A binder to this site on Prevotella 2-amino-4-hydroxy-6-hydroxymethyldihydropteridine pyrophosphokinase must cover two kinds of surface at once. Two tyrosines and a proline form a largely nonpolar patch at one end, while the rest is polar and rich in glutamates, which are costly to bury without a partner.

Target sequence: MKTIITLGSNCHQEQNIHKAQIRLRQTFPGINFTKEEWTEPIGIVSDRFLNCMGSFETSYPLEYIQTCLKEIEIELGDSHENHQQGIVLIDLDLICYGDKKFKEIIWQK

The starting design is a 70-residue minibinder that lays two helices across the site.

Starting sequence: SDPEFEKHVEALMEIVLENFERGSAEYAERMENAESEGELEEIRDDYQYFLMQSANRAATLEMLLEEARQ

The two are predicted to dock like this:
Amino acid sequence: MKTIITLGSNCHQEQNIHKAQIRLRQTFPGINFTKEEWTEPIGIVSDRFLNCMGSFETSYPLEYIQTCLKEIEIELGDSHENHQQGIVLIDLDLICYGDKKFKEIIWQK
Amino acid sequence: SDPEFEKHVEALMEIVLENFERGSAEYAERMENAESEGELEEIRDDYQYFLMQSANRAATLEMLLEEARQ
């Protein structure tokens, strides 16, 4: 399964992206990252976002991949409260898993 | 059975438990340091959501573990 994720942070951005990349390499050997790019926040008052994409091949189930991503977010200090305040220490979003395409969804409850 | 996947699921379960223990301790500290009843209620609500989501992920991993062992 070709798997693509996005990494995003608007707070301590370089540090948090680097931490996430280290953990993702440990979790998904062979993951490759694109060049990091800055973007302006849309619809909120916050610091800029630093983003990149990661790509890897896996034979493991979707639910395993989703759980790995969520646990890395938690480990790096992401919280429900921070998101309510517009602070994104780290977001790890699944973009595709094989033929499955995902939309970016801001609400996840 | 898939023994290599089983090991990966077991390792992830350990991470889930570590994150749960650390997160629970952080919520306990925040509740002790809350400065108002309104702040305390918000922290408790967020903690209940954290507990529910942690339990859901643990249940998902138990299911995957059973599948890997068959």

All structures and binding effects described here are predicted by computation, and none is measured. Substitutions are always in the binder, and each design is built on and compared with the best design so far.

## Design 1: F5V, I15V, Y49F

Binder Phe5 rests on target Tyr60, Pro61 and Tyr64, Ile15 grazes target Arg23 and Glu71, and Tyr49 lies against target His80. Bearing F5V, I15V and Y49F, the binder is predicted to bind far less strongly. No reliable complex emerges. Valine may be too small for the tyrosine patch, but its effect is not isolated.

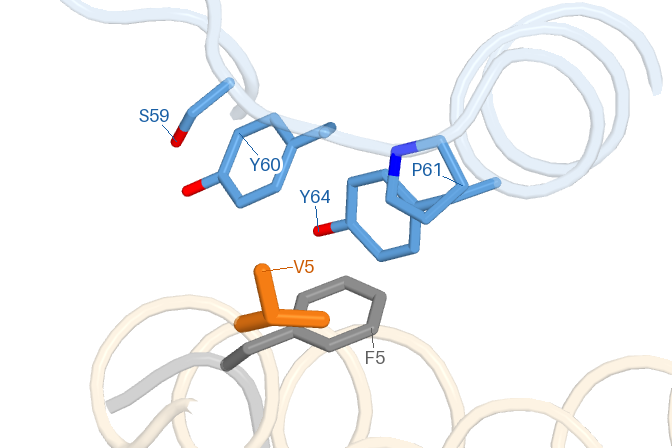
F5V beside target Tyr60, Pro61 and Tyr64, with the old side chain gray, the new one orange and target residues blue. These views use one predicted model apiece and draw its polar contacts as dashes; some don't hold up in repeat predictions, and the text doesn't count them.

## Design 2: Y49E

Y49E replaces the binder ring that meets target His80. Owing to this substitution, the modelled complex strengthens, and Y49E is carried forward. Glu49 makes no persistent target contact in this model, so the contacts do not explain the gain.

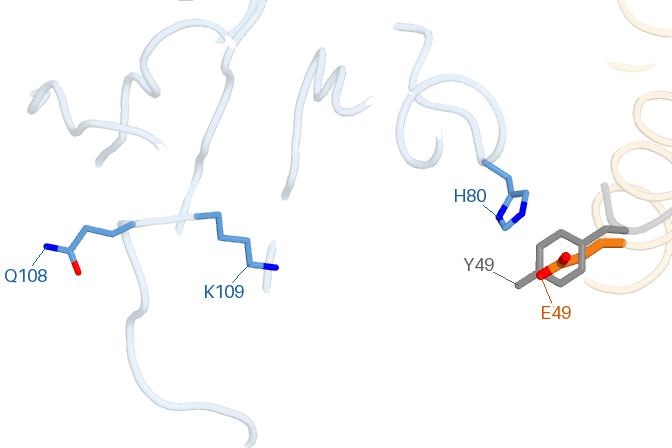
Y49E with target His80, Gln108 and Lys109.

## Design 3: V9W, T60N

Binder Val9 touches target Tyr64, and binder Thr60 touches target Glu63. The V9W/T60N variant's predicted engagement with the target fades sharply. Its placement is uncertain. Tryptophan may crowd the tyrosine, although either substitution could contribute.

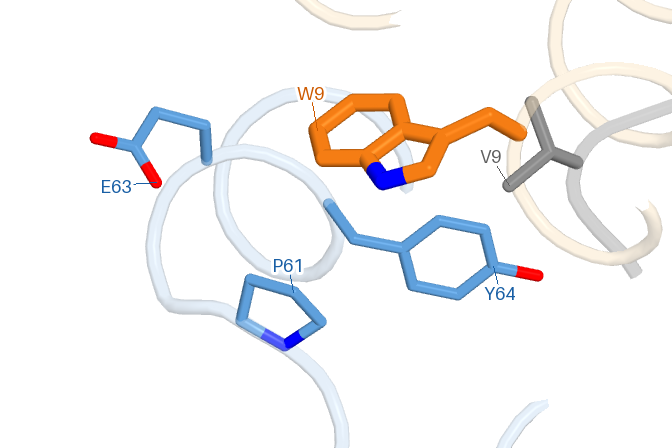
V9W with target Pro61, Glu63 and Tyr64.

## Design 4: L12M, V16F, N19D

Binder Leu12 sits against target Tyr64, Thr67, Cys68 and Glu71. Binder Val16 also touches that glutamate, and Asn19 hydrogen-bonds to its backbone and side chain. Together, L12M, V16F and N19D seem to hurt computed binding badly. No dependable arrangement is found, perhaps because three partners of target Glu71 change at once.

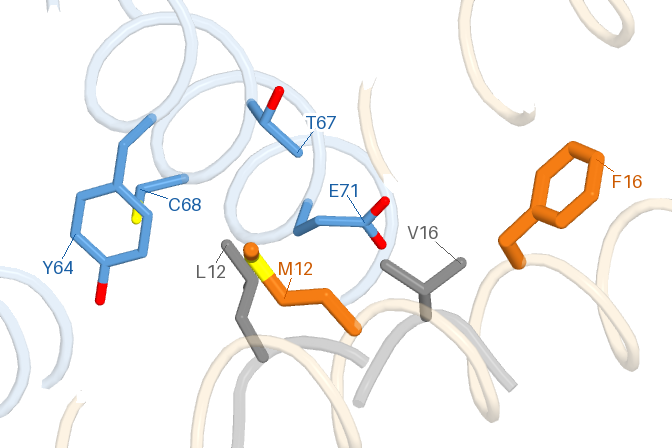
L12M and V16F with target Tyr64, Thr67, Cys68 and Glu71.

## Design 5: F5I, L64P

Binder Phe5 and Leu64 cover target Pro61 and Tyr64 from different helices. Against the target, F5I with L64P is expected to make a much worse binder. The model cannot place it securely. Proline lacks a backbone amide hydrogen and may distort the second helix just as the first loses an aromatic contact.

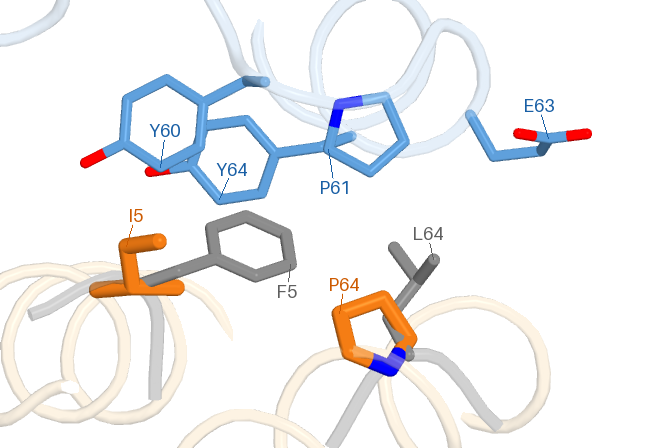
L64P and F5I with target Tyr60, Pro61, Glu63 and Tyr64.

## Design 6: E49F, R57Y

Binder Glu49 has no regular target partner, whereas Arg57 lies along target Thr67 and Lys70 and forms a salt bridge with Glu71. Versus the best design so far, E49F with R57Y is predicted to bind far worse. The bound geometry is unresolved. Tyrosine cannot supply the salt bridge, which plausibly accounts for part of the loss.

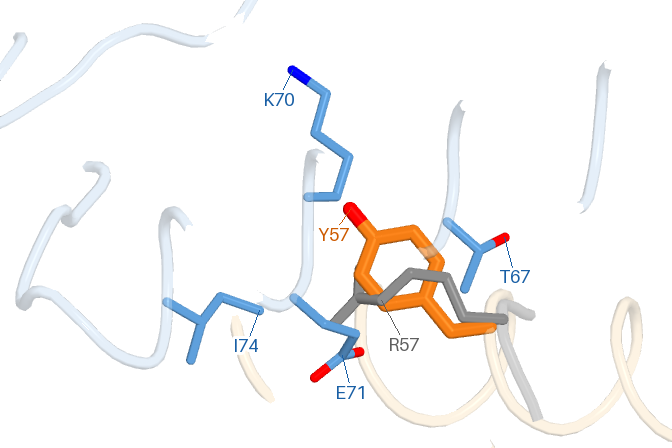
R57Y with target Thr67, Lys70, Glu71 and Ile74.

## Design 7: F5L, R22E

Binder Phe5 covers the tyrosine patch, and Arg22 brushes target Ile74 and Glu75. Bearing F5L and R22E, the binder has much lower predicted affinity. No clear binding mode appears. Loss of the ring and repulsion from target Glu75 are both possible causes.

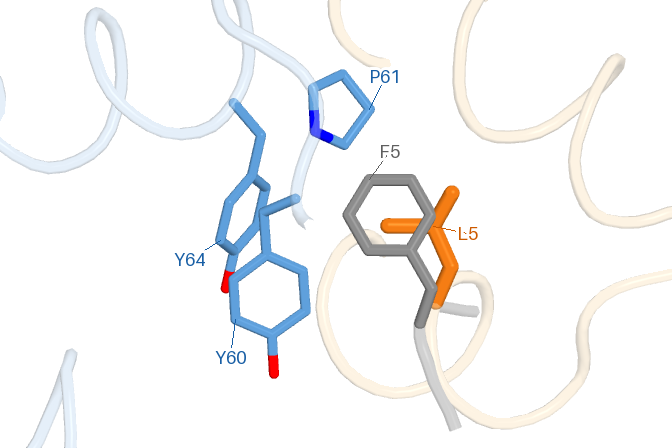
F5L with target Tyr60, Pro61 and Tyr64.

## Design 8: H8F, L64F

Binder His8 hydrogen-bonds to target Tyr60 and touches Tyr64, while binder Leu64 meets target Pro61, Glu63 and Tyr64. Owing to H8F and L64F, the computed complex weakens greatly. New contacts cannot be assigned with confidence. Phenylalanine cannot replace the histidine's hydrogen bond, and it may be too bulky at binder position 64.

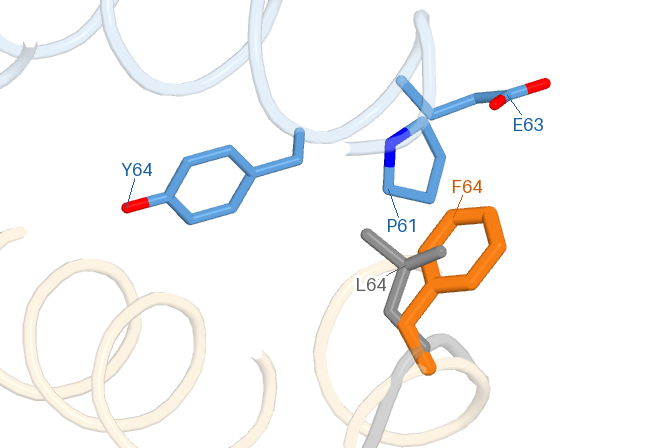
L64F, laid onto the earlier design's pose, with target Pro61, Glu63 and Tyr64.

## Design 9: S36G

Ser36 lies in the binder's loop, without a lasting target contact. The S36G variant's predicted engagement remains about steady, and the substitution is not kept. Glycine likewise has no partner, probably because the loop lies away from the interface.

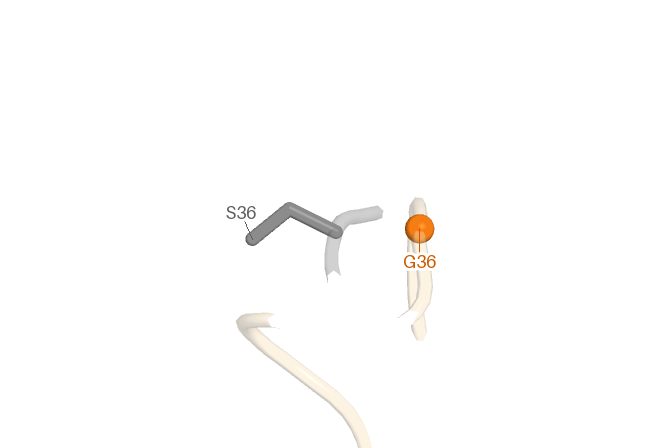
S36G, with no target residue near enough to be drawn.

## Design 10: N19K, D46L

Binder Asn19 hydrogen-bonds to target Glu71 and leans on Ile74 and Glu75, while binder Asp46 touches target His80. N19K with D46L seems to hurt modelled binding severely. Lys19 keeps the backbone hydrogen bond and gains a salt bridge to target Glu71 but leaves Ile74, and Leu46 meets target Glu81. The added ion pair apparently cannot offset lost packing or a nonpolar group beside a carboxylate.

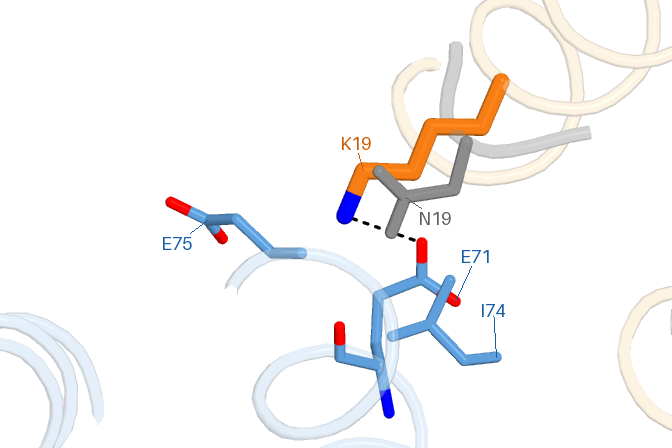
N19K with target Glu71, Ile74 and Glu75.

## Design 11: I15K, L61F

Binder Ile15 only skims target Arg23 and Glu71, and binder Leu61 rests on target Thr67. I15K with L61F makes for a far worse binder in the prediction. Lys15 gains a salt bridge to target Glu75, and binder Met63 reaches target Glu63, but Phe61 scarcely meets Thr67. Binder Asn19 loses its backbone hydrogen bond, and Arg57 leaves target Thr67 and Lys70. These losses probably outweigh the gains.

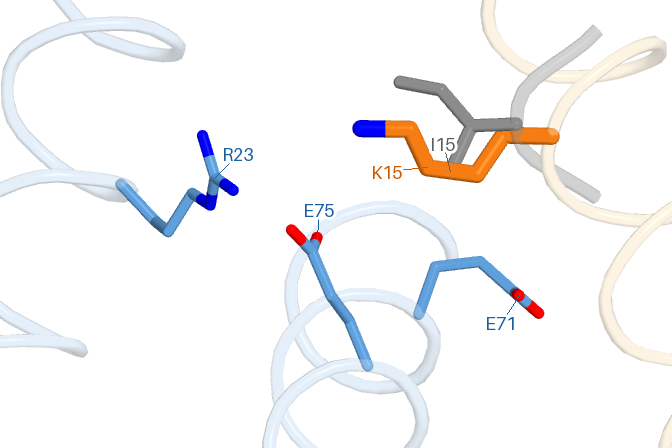
I15K with target Arg23, Glu71 and Glu75.

## Design 12: F5M, L12A, V16R

Binder Phe5, Leu12 and Val16 form a nonpolar stripe running from target Tyr60 to Glu71. Versus the best design so far, the F5M/L12A/V16R variant is computed to bind worse. Met5 retains the phenylalanine's partners, Arg16 touches target Glu71 without a salt bridge, and Ala12 only grazes target Tyr64. Lost leucine packing is a likely cause, though it is not tested alone.

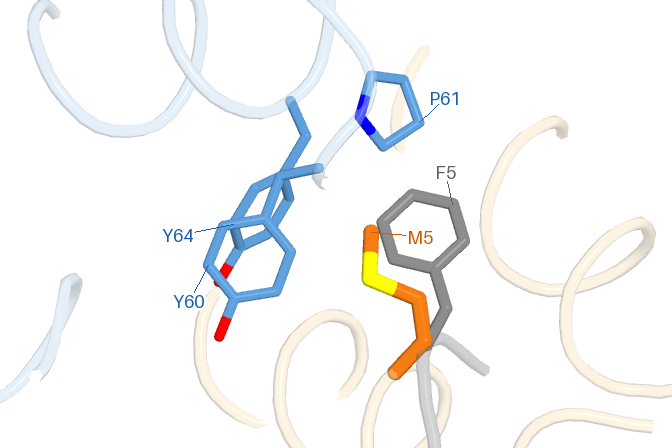
F5M with target Tyr60, Pro61 and Tyr64.

## Design 13: R57L

Binder Arg57 both covers target Thr67, Lys70 and Glu71 and pairs with the glutamate's charge. Bearing R57L alone, the binder is predicted to bind much less strongly. Leucine touches the same residues without the salt bridge. Contacts appear elsewhere with target Ile74 and Glu81, but binder Asn19 loses its backbone hydrogen bond and Thr60 leaves target Glu63. The arginine's charge therefore seems to help align the wider interface.

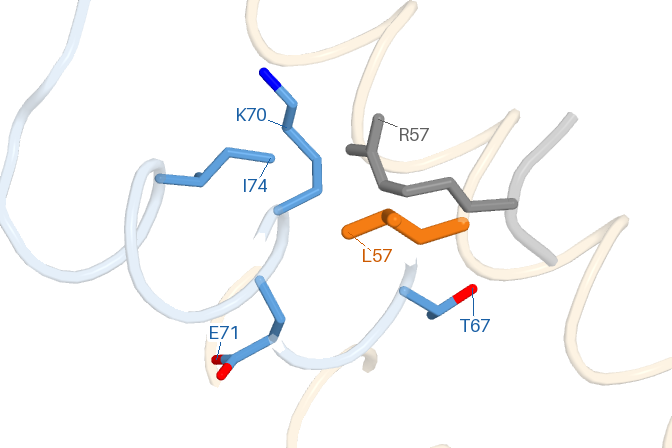
R57L with target Thr67, Lys70, Glu71 and Ile74.

## Design 14: T60N

T60N, now on its own, replaces the binder threonine against target Glu63. Owing to this substitution, the predicted complex weakens. Asn60 holds no stable contact, suggesting that threonine's compact, branched shape fits better. The loss is milder than in design 3, implying that V9W also contributes there.

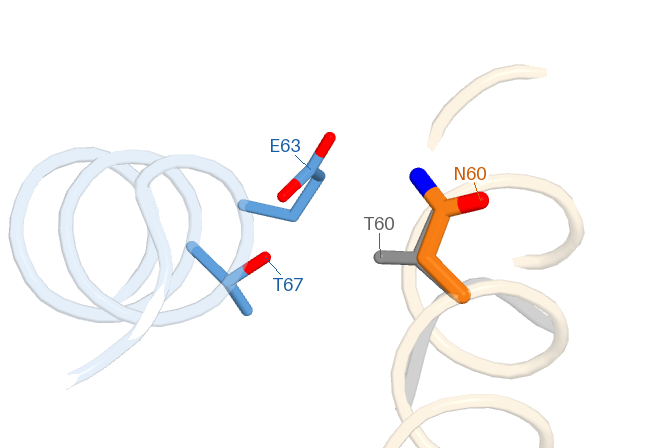
T60N with target Glu63 and Thr67.

## Design 15: V9I, D45A

Binder Val9 meets target Tyr64, while Asp45 has no consistent target partner. The V9I/D45A variant's modelled engagement intensifies, and both substitutions are carried forward. Ile9 only brushes the tyrosine and Ala45 gains no partner, so contacts offer no explanation. Alanine may stabilize the helix or reduce repulsion from the acidic site.

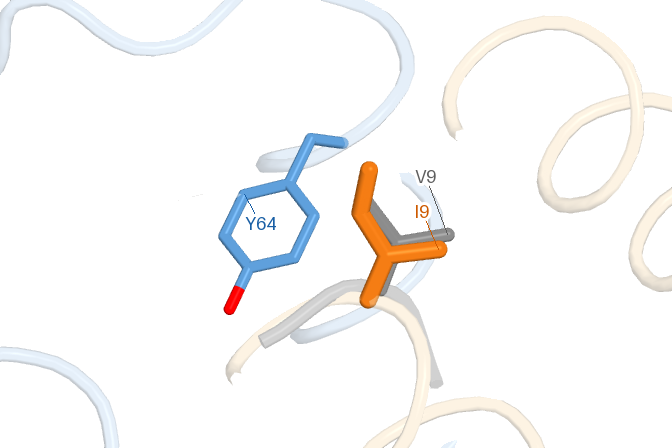
V9I with target Tyr64.

## Design 16: N19D, L64I

Binder Asn19 hydrogen-bonds to target Glu71, and binder Leu64 covers target Pro61, Glu63 and Tyr64. Against the target, N19D with L64I is expected to make a worse binder. Asp19 disengages, Ile64 loses target Glu63, and the binder shifts, moving its His8 hydrogen bond from target Tyr60 to Tyr64 and reducing Phe5 packing. Replacing a hydrogen-bond donor with an acid beside glutamates may drive this movement.

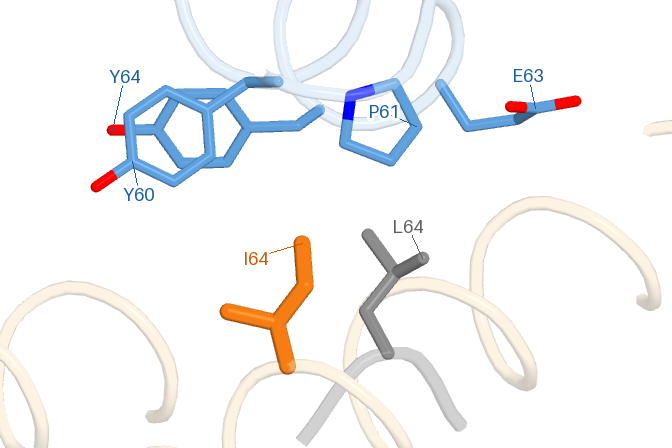
L64I with target Tyr60, Pro61, Glu63 and Tyr64.

## Design 17: V16A, D46N, Q53E

Binder Val16 touches target Glu71, Asp46 meets target His80, and Gln53 just reaches target Lys70. Versus the best design so far, the V16A/D46N/Q53E variant is predicted to bind better, and all three substitutions are kept. Ala16 preserves the valine's contact, Asn46 adds hydrogen bonds to target Glu81 and Gln84, and Glu53 hydrogen-bonds to target His80. This polar network plausibly explains the gain, although no single substitution can be credited.

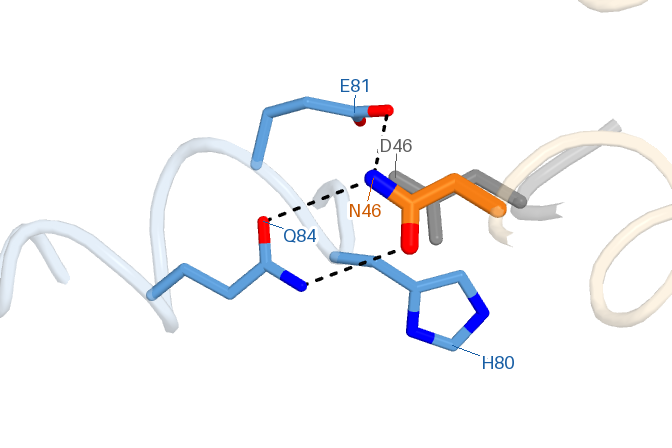
D46N with target His80, Glu81 and Gln84.

## Design 18: H8W, E53A

Binder His8 and Glu53 hydrogen-bond to target Tyr60 and His80, respectively. Bearing H8W and E53A, the binder is computed to bind far less strongly. Trp8 touches target Tyr60 without a hydrogen bond, Ala53 has no steady partner, and binder Asn46 loses its bond to target Gln84. Both ends of the interface probably loosen.

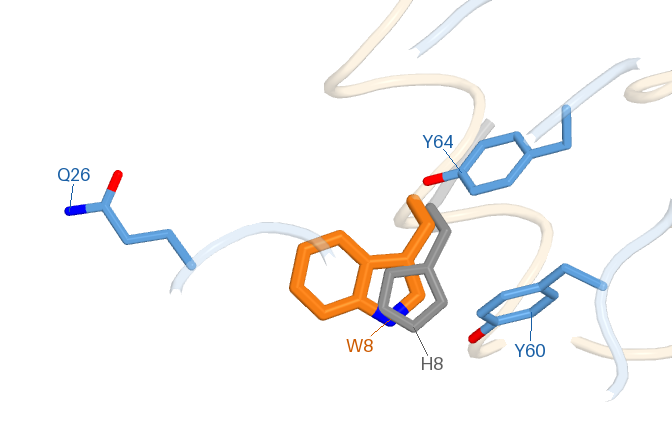
H8W with target Gln26, Tyr60 and Tyr64.

## The resulting interface

Design 17 is the best overall, with far better predicted binding than the start and a confidently modelled interface. It carries V9I, V16A, D45A, D46N, Y49E and Q53E.

Final sequence: SDPEFEKHIEALMEIALENFERGSAEYAERMENAESEGELEEIRANYQEFLMESANRAATLEMLLEEARQ

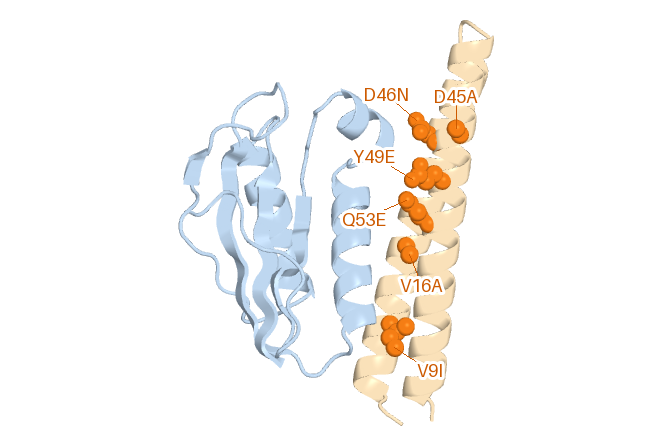
The final complex, with the target pale blue, the binder pale orange and side chains that differ from the start as orange spheres.

Over the target's tyrosine patch and adjoining helix, the predictions favor closely fitted nonpolar side chains, namely binder Phe5, Leu12, Leu61 and Leu64, alongside hydrogen-bonding His8 and compact Thr60. Around target Glu71, they favor a positive charge at binder position 57 and a neutral amide at 19, while alanine suffices at 16. Near target His80, Glu81 and Gln84, they favor polar partners. Binder Tyr27, Asn46 and Glu53 supply hydrogen bonds, Arg30 supplies a salt bridge, and Glu49 rests against the target histidine in the final model.

The predictions most directly disfavor replacing binder Arg57 with leucine or Thr60 with asparagine. Less certainly, because the substitutions come in combination, they disfavor shrinking Phe5 or Leu12, placing large aromatic groups at 8, 9, 61 or 64, putting a charge at 19, and introducing proline into a contact helix. Designs that gain a salt bridge while giving up established packing or hydrogen bonds are also predicted to bind worse.